# Substitutions in a nanobody against an AraC family transcriptional regulator

The target was an AraC family transcriptional regulator from Bacteroidota.

Target sequence: MAYSKADELFLEKLQDTINQNISNQDLDVEHLAEKMNMSRPTLYRKIKSISNLSPNELINLARLKKAAELLNEGLLKIYEISEMVGYSSQSHFGRNFAKQFGMSPTDYLNSRNTEKK

Starting nanobody, numbered sequentially: QVQLVESGGGLVQPGGSLRLSCVASGFNSGYVADNWFRQAPGKEREFVAGVNSRLSITYYADSVKGRFTVSRDDAKNTVYLQMNSLKPEDTGVYYCKRTRSFSGDSLWGQGTQVTVSS

Predicted complex (target, then binder):
Amino acid sequence: MAYSKADELFLEKLQDTINQNISNQDLDVEHLAEKMNMSRPTLYRKIKSISNLSPNELINLARLKKAAELLNEGLLKIYEISEMVGYSSQSHFGRNFAKQFGMSPTDYLNSRNTEKK
Amino acid sequence: QVQLVESGGGLVQPGGSLRLSCVASGFNSGYVADNWFRQAPGKEREFVAGVNSRLSITYYADSVKGRFTVSRDDAKNTVYLQMNSLKPEDTGVYYCKRTRSFSGDSLWGQGTQVTVSS
Repeated sequence: MAYSKADELFLEKLQDTINQNISNQDLDVEHLAEKMNMSRPTLYRKIKSISNLSPNELINLARLKKAAELLNEGLLKIYEISEMVGYSSQSHFGRNFAKQFGMSPTDYLNSRNTEKK
Repeated sequence: QVQLVESGGGLVQPGGSLRLSCVASGFNSGYVADNWFRQAPGKEREFVAGVNSRLSITYYADSVKGRFTVSRDDAKNTVYLQMNSLKPEDTGVYYCKRTRSFSGDSLWGQGTQVTVSS
């Protein structure tokens, strides 16, 4: 028996919890563990098994992925997107985004506008 | 039973590209994640990249970010690893791993050799 209903519910709750708190600059491993009703070591083990990431890395990835989705929509300014995904500094957001996607948020937005044409 | 078979490895010059495939055959009622690992001679196996379709994420080791892209074709039950800008340090046997449950139940492929050498 590999995959269970309990596994499915954990993944759903994890995703929902991160998404519901993504704009909260104070979201961290301890905050997430509390919301998931488990210890930090248990949370680490579960997230590592499904993604090979630490909880902090998963939170950061979720923020940056959401930012890319918002950039693709083309409706918001970059500083608005950075705030919506929980960054207090646009320059820190830009560096992390570039590290993750290989280009700045501005370049990413420009490349998407070219494709839309 | 589910089996994982990697292919697409080979010898390539630095700066070159390769695309690895991992085909999962057999019945599989569910799984948690698909990952790529690699192992250089005399070194420990290390994580490279992975995909979790339930969370809709792809994730990468720092050493390959921006150069490697993992993807999945659900219809073919296949996971791909596109490797660009290859370096000699990327040399090794590449394995795909499917994690089937949170208990750590996992399947491994046999591996495919990637050699980056001038």

All structures and binding effects described here were predicted by computer rather than measured in a laboratory.

## Variant 1: arginine 54 to asparagine, serine 101 to tyrosine, aspartate 105 to valine

These substitutions, one in CDR2 and two in CDR3, were predicted to diminish binding. Neither the starting nanobody nor the variant had a reliable modelled position on the target, so contacts could not explain the difference.

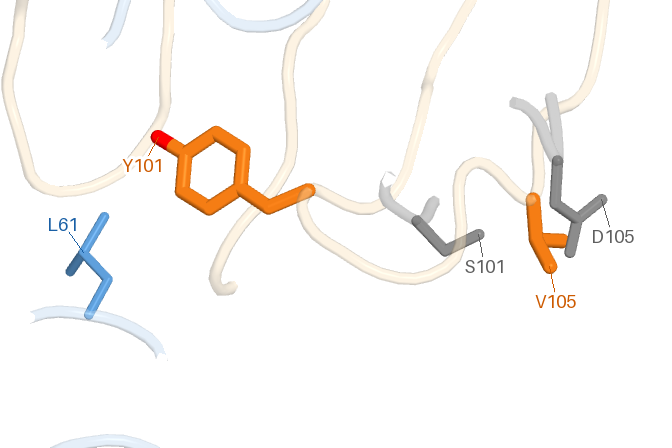
Serine 101 to tyrosine and aspartate 105 to valine, overlaid near target Leu61, with old side chains gray, new ones orange and target residues blue. Each close-up shows one of several predicted models, with close polar atoms joined by dashes; only those that persist from model to model count as bonds in the text.

## Variant 2: tyrosine 31 to serine

With this CDR1 substitution, the nanobody was predicted to bind worse than the starting design. An aromatic ring was removed, but placement remained too uncertain to identify any lost contact.

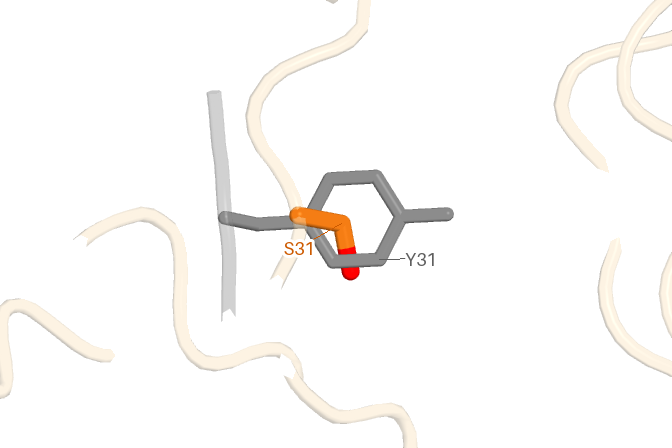
Tyrosine 31 to serine, overlaid, with no target residue close enough to draw.

## Variant 3: tyrosine 59 to isoleucine, arginine 100 to tyrosine, phenylalanine 102 to serine

Changing these CDR2 and CDR3 residues was predicted to diminish binding. Again there was no dependable interface to interpret.

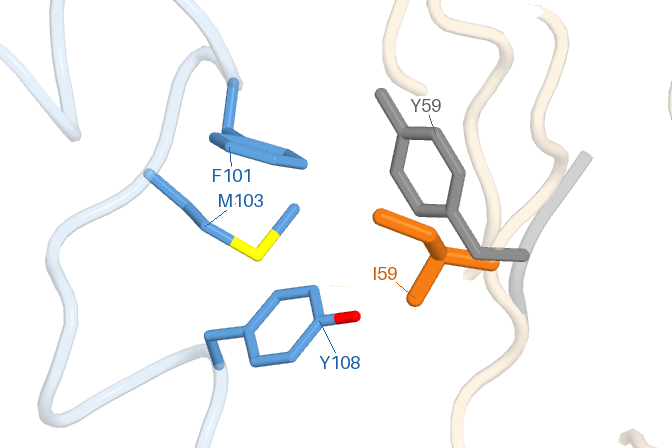
Tyrosine 59 to isoleucine, overlaid near target Phe101, Met103 and Tyr108.

## Variant 4: glycine 30 to tyrosine, valine 32 to methionine, leucine 55 to asparagine

This CDR1 and CDR2 variant was predicted to bind worse. Its placement was also unresolved, and the starting design remained the current lead.

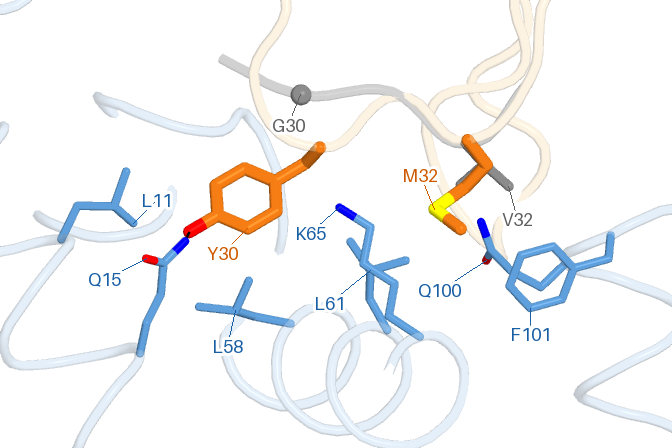
Glycine 30 to tyrosine and valine 32 to methionine, overlaid near target residues including Leu11, Leu58 and Leu61.

## Variant 5: arginine 54 to isoleucine

This CDR2 substitution was predicted to boost binding, and the variant became the current lead. Where the arginine design had no settled position, Ile54 packed against Glu8 and Leu11 on a target helix. A compact hydrophobic side chain probably suited the leucine and the nonpolar stem of the glutamate better than a long, charged one.

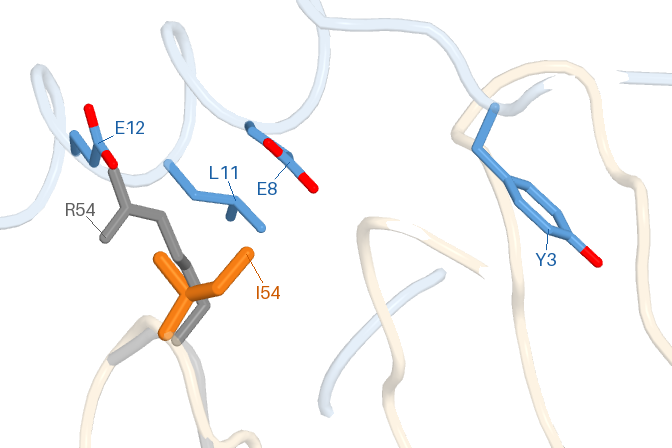
Arginine 54 to isoleucine, beside target Tyr3, Glu8, Leu11 and Glu12.

## Variant 6: serine 29 to phenylalanine, glycine 30 to leucine, alanine 33 to glycine

Together, these CDR1 substitutions were predicted to diminish binding sharply. In the current lead, Ser29 and Gly30 grazed target Tyr3, while Ala33 packed against target Ile50. The variant could no longer be placed reliably. Losing the alanine's methyl group or altering the loop's flexibility might have contributed.

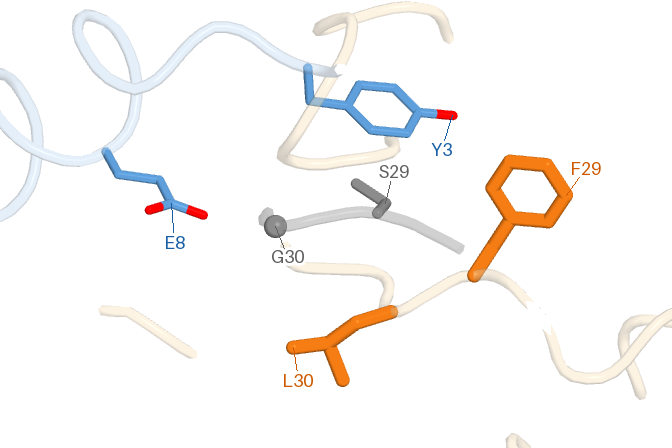
Glycine 30 to leucine and serine 29 to phenylalanine, overlaid near target Tyr3 and Glu8.

## Variant 7: glycine 30 to leucine

On its own, this CDR1 substitution was predicted to make binding much worse. Gly30 had only brushed target Tyr3, yet replacing it left no trustworthy complex. In this background, the loop may have needed glycine's backbone freedom.

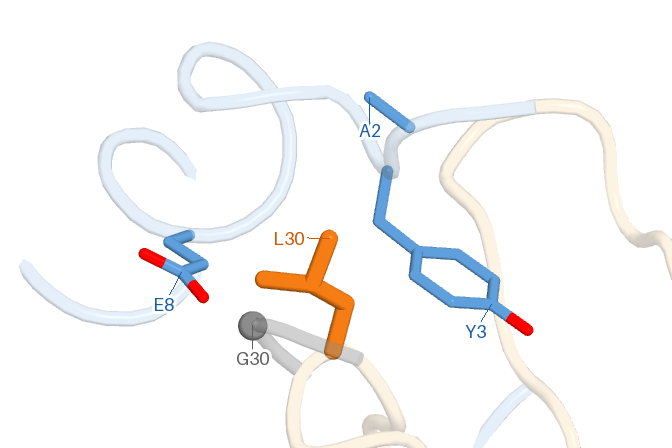
Glycine 30 to leucine, overlaid near target Ala2, Tyr3 and Glu8.

## Variant 8: serine 29 to phenylalanine, glycine 30 to leucine, asparagine 52 to isoleucine

This combination was predicted to boost binding greatly, and all three substitutions entered the current lead. In CDR2, Asn52 had lightly touched target Leu11 and Ile50, whereas Ile52 packed against Ile50. In CDR1, both positions gave up their faint contact with target Tyr3: Leu30 met target Glu8, and Phe29 found no consistent partner.

Elsewhere, binder Asn35 gained a hydrogen bond to the backbone of target Ile50. A backbone hydrogen bond to target Gln15 passed from binder Leu55 to Ile54, and binder Asp62 lost its salt bridge with target Lys99.

Since Leu30 alone had been unfavorable, its effect evidently depended on its neighbors. Hydrophobic packing by Ile52 was a plausible source of the gain, although that substitution was never tested alone.

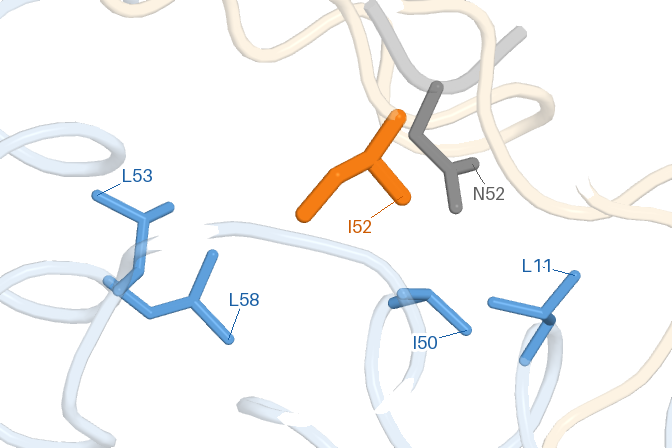
Asparagine 52 to isoleucine, beside target Leu11, Ile50, Leu53 and Leu58.

## Variant 9: phenylalanine 29 to serine, isoleucine 52 to aspartate, arginine 100 to glutamate

Far worse binding was predicted for this variant, which altered all three CDRs. In the current lead, Phe29 had no steady partner, Ile52 packed against target Ile50, and Arg100 grazed target Asp7. Afterward, no reliable arrangement remained. Putting a charge against Ile50 and an acid near Asp7 could each have been costly.

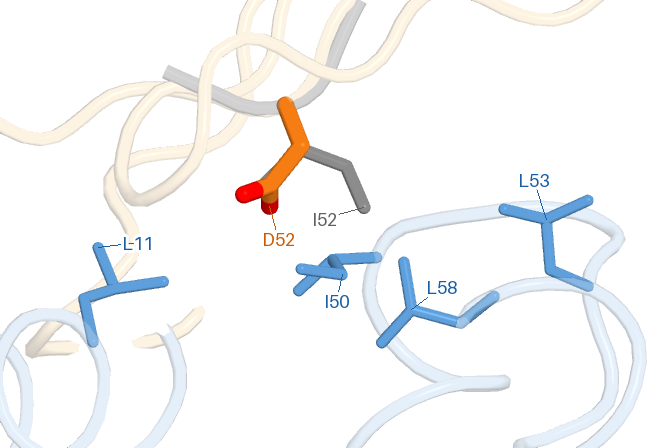
Isoleucine 52 to aspartate, overlaid near target Leu11, Ile50, Leu53 and Leu58.

## Variant 10: isoleucine 57 to glutamine

This CDR2 substitution was predicted to diminish binding severely. Ile57 had rested on target Leu58, Leu61 and Ala62, a nonpolar helical patch, and the glutamine variant had no dependable position. The patch probably could not replace the hydrogen bonds that a buried amide gives up with water.

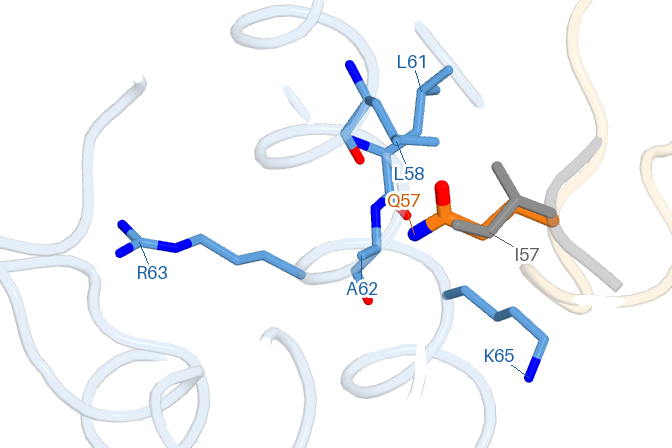
Isoleucine 57 to glutamine, overlaid near target residues including Leu58, Leu61 and Ala62.

## Variant 11: isoleucine 54 to tyrosine

With tyrosine at this CDR2 position, the nanobody was predicted to bind much worse. Ile54 had packed against target Leu11 and Glu12, with its backbone hydrogen-bonded to target Gln15. The variant's placement became uncertain, suggesting that the site suited a compact aliphatic group better than a long ring with a polar tip.

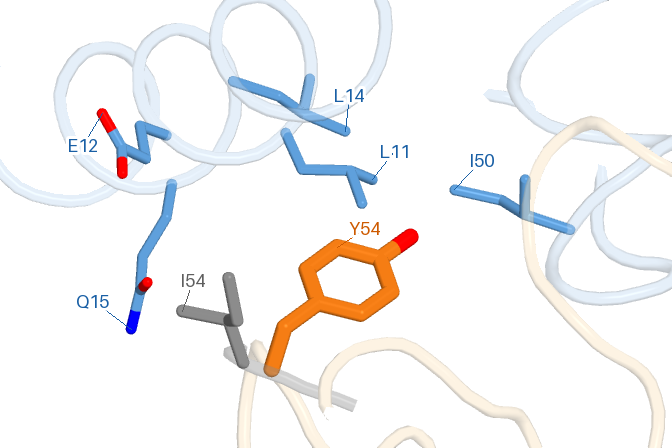
Isoleucine 54 to tyrosine, beside target residues including Leu11, Glu12 and Gln15.

## Variant 12: phenylalanine 29 to tyrosine, valine 32 to phenylalanine, arginine 100 to methionine

These CDR1 and CDR3 substitutions were predicted to diminish binding greatly. Phe32 kept valine's contacts with target Leu11 and Ile50 and added Tyr3 and Asp7. Met100 exchanged arginine's light touch on target Asp7 for packing on Met1 and Tyr3, both of which Tyr29 now grazed.

These additions did not explain the outcome. Binder Ile52, however, lost its packing against target Ile50, perhaps because the larger ring at position 32 displaced it.

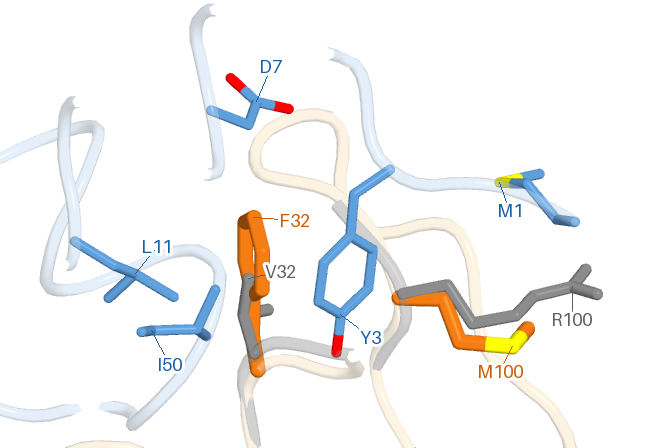
Valine 32 to phenylalanine and arginine 100 to methionine, beside target Met1, Tyr3, Asp7, Leu11 and Ile50.

## Variant 13: valine 32 to isoleucine

This CDR1 variant was predicted to bind better and became the current lead. Ile32 retained valine's packing against target Leu11 and Ile50 and also reached Tyr3. Binder Leu30 now packed against target Met1 and Ala2 and formed a backbone-to-backbone hydrogen bond with Ala2, while binder Phe102 lost a backbone hydrogen bond to target Ser49. One extra carbon probably filled the space better without crowding it.

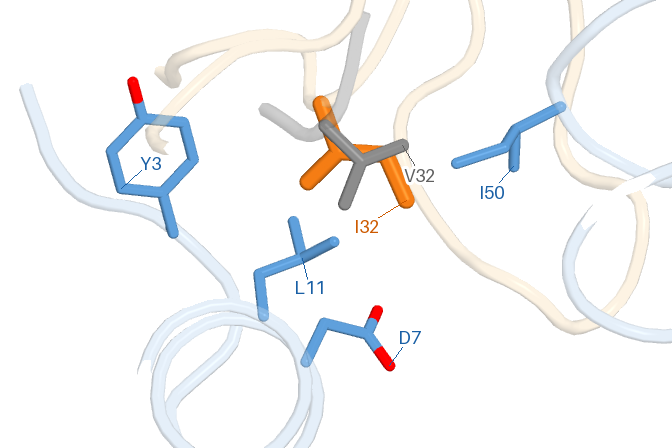
Valine 32 to isoleucine, beside target Tyr3, Asp7, Leu11 and Ile50.

## Variant 14: serine 53 to proline, threonine 58 to leucine, threonine 99 to glutamate

These CDR2 and CDR3 substitutions were predicted to leave binding about the same, and were not kept. Ser53 had packed against and hydrogen-bonded to target Tyr3, which proline only grazed. Leu58 lacked threonine's backbone hydrogen bond to target Gln100. However, Glu99 packed against target Ile50, which threonine had only brushed, and binder Ser56 gained contact with target Lys65. Such gains may have offset these and a few other lost contacts.

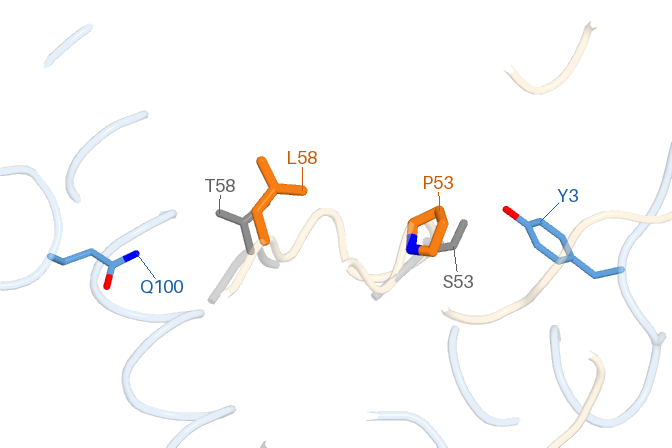
Threonine 58 to leucine and serine 53 to proline, beside target Tyr3 and Gln100.

## Variant 15: isoleucine 32 to threonine, serine 53 to tryptophan, threonine 58 to methionine

A large drop in binding was predicted for this CDR1 and CDR2 combination. Thr32 lost isoleucine's packing against target Tyr3, Leu11 and Ile50, and Trp53 lost serine's hold on Tyr3, while Met58 kept the backbone hydrogen bond to target Gln100. Binder Leu30 also left the target's N terminus, although binder Tyr31 gained contacts with target Glu8 and Glu12. Polarity at position 32, bulk at 53, or both may have been responsible.

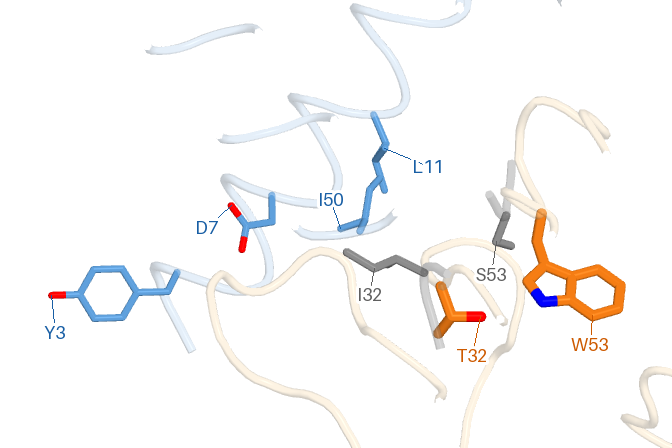
Isoleucine 32 to threonine and serine 53 to tryptophan, beside target Tyr3, Asp7, Leu11 and Ile50.

## Variant 16: threonine 58 to alanine

This CDR2 substitution was predicted to have little effect on binding, and was not kept. Ala58 only grazed target Leu61 and Gln100, and the backbone hydrogen bond to Gln100 disappeared, suggesting that this bond contributed little.

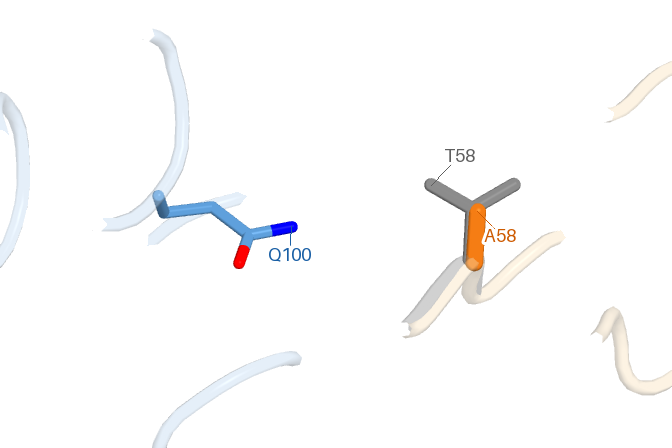
Threonine 58 to alanine, beside target Gln100.

## What the target wants from a binder

The best design was variant 13, which had a confidently modelled interface and was predicted to bind far better than the start. It carried serine 29 to phenylalanine, glycine 30 to leucine, valine 32 to isoleucine, asparagine 52 to isoleucine and arginine 54 to isoleucine.

Final nanobody: QVQLVESGGGLVQPGGSLRLSCVASGFNFLYIADNWFRQAPGKEREFVAGVISILSITYYADSVKGRFTVSRDDAKNTVYLQMNSLKPEDTGVYYCKRTRSFSGDSLWGQGTQVTVSS

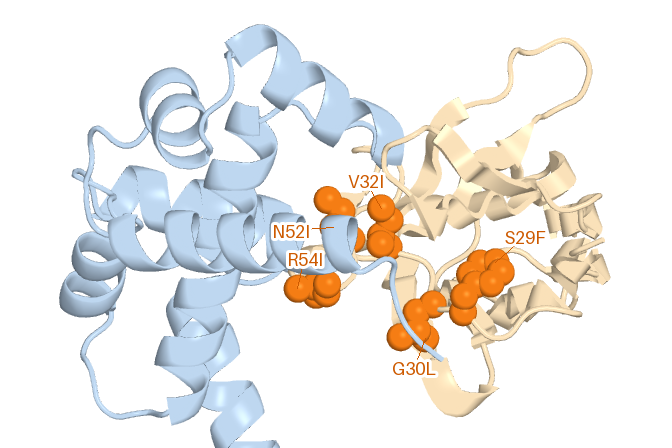
The final complex, with the target pale blue, the nanobody pale orange and the substituted side chains as orange spheres.

The predictions favored medium-sized hydrophobic side chains on the binder. Single substitutions supported isoleucine at position 32 against target Tyr3, Leu11 and Ile50, at 54 against the helix bearing Leu11, and at 57 against Leu58, Leu61 and Ala62. Ile52, against target Ile50, fitted the same pattern on less direct evidence.

Binder Leu55 and Phe102 added packing around target Leu11, while hydrogen bonds joined binder Asn35, Ser53 and Ile54 to target Ile50, Tyr3 and Gln15, respectively. Binder Leu30 held the target's N terminus but was favorable only in combination, and position 58 tolerated a smaller side chain.

The predictions argued against arginine or tyrosine at binder position 54 and glutamine at 57. More tentatively, because other substitutions accompanied them, they disfavored aspartate at 52, phenylalanine or threonine at 32, and tryptophan at 53.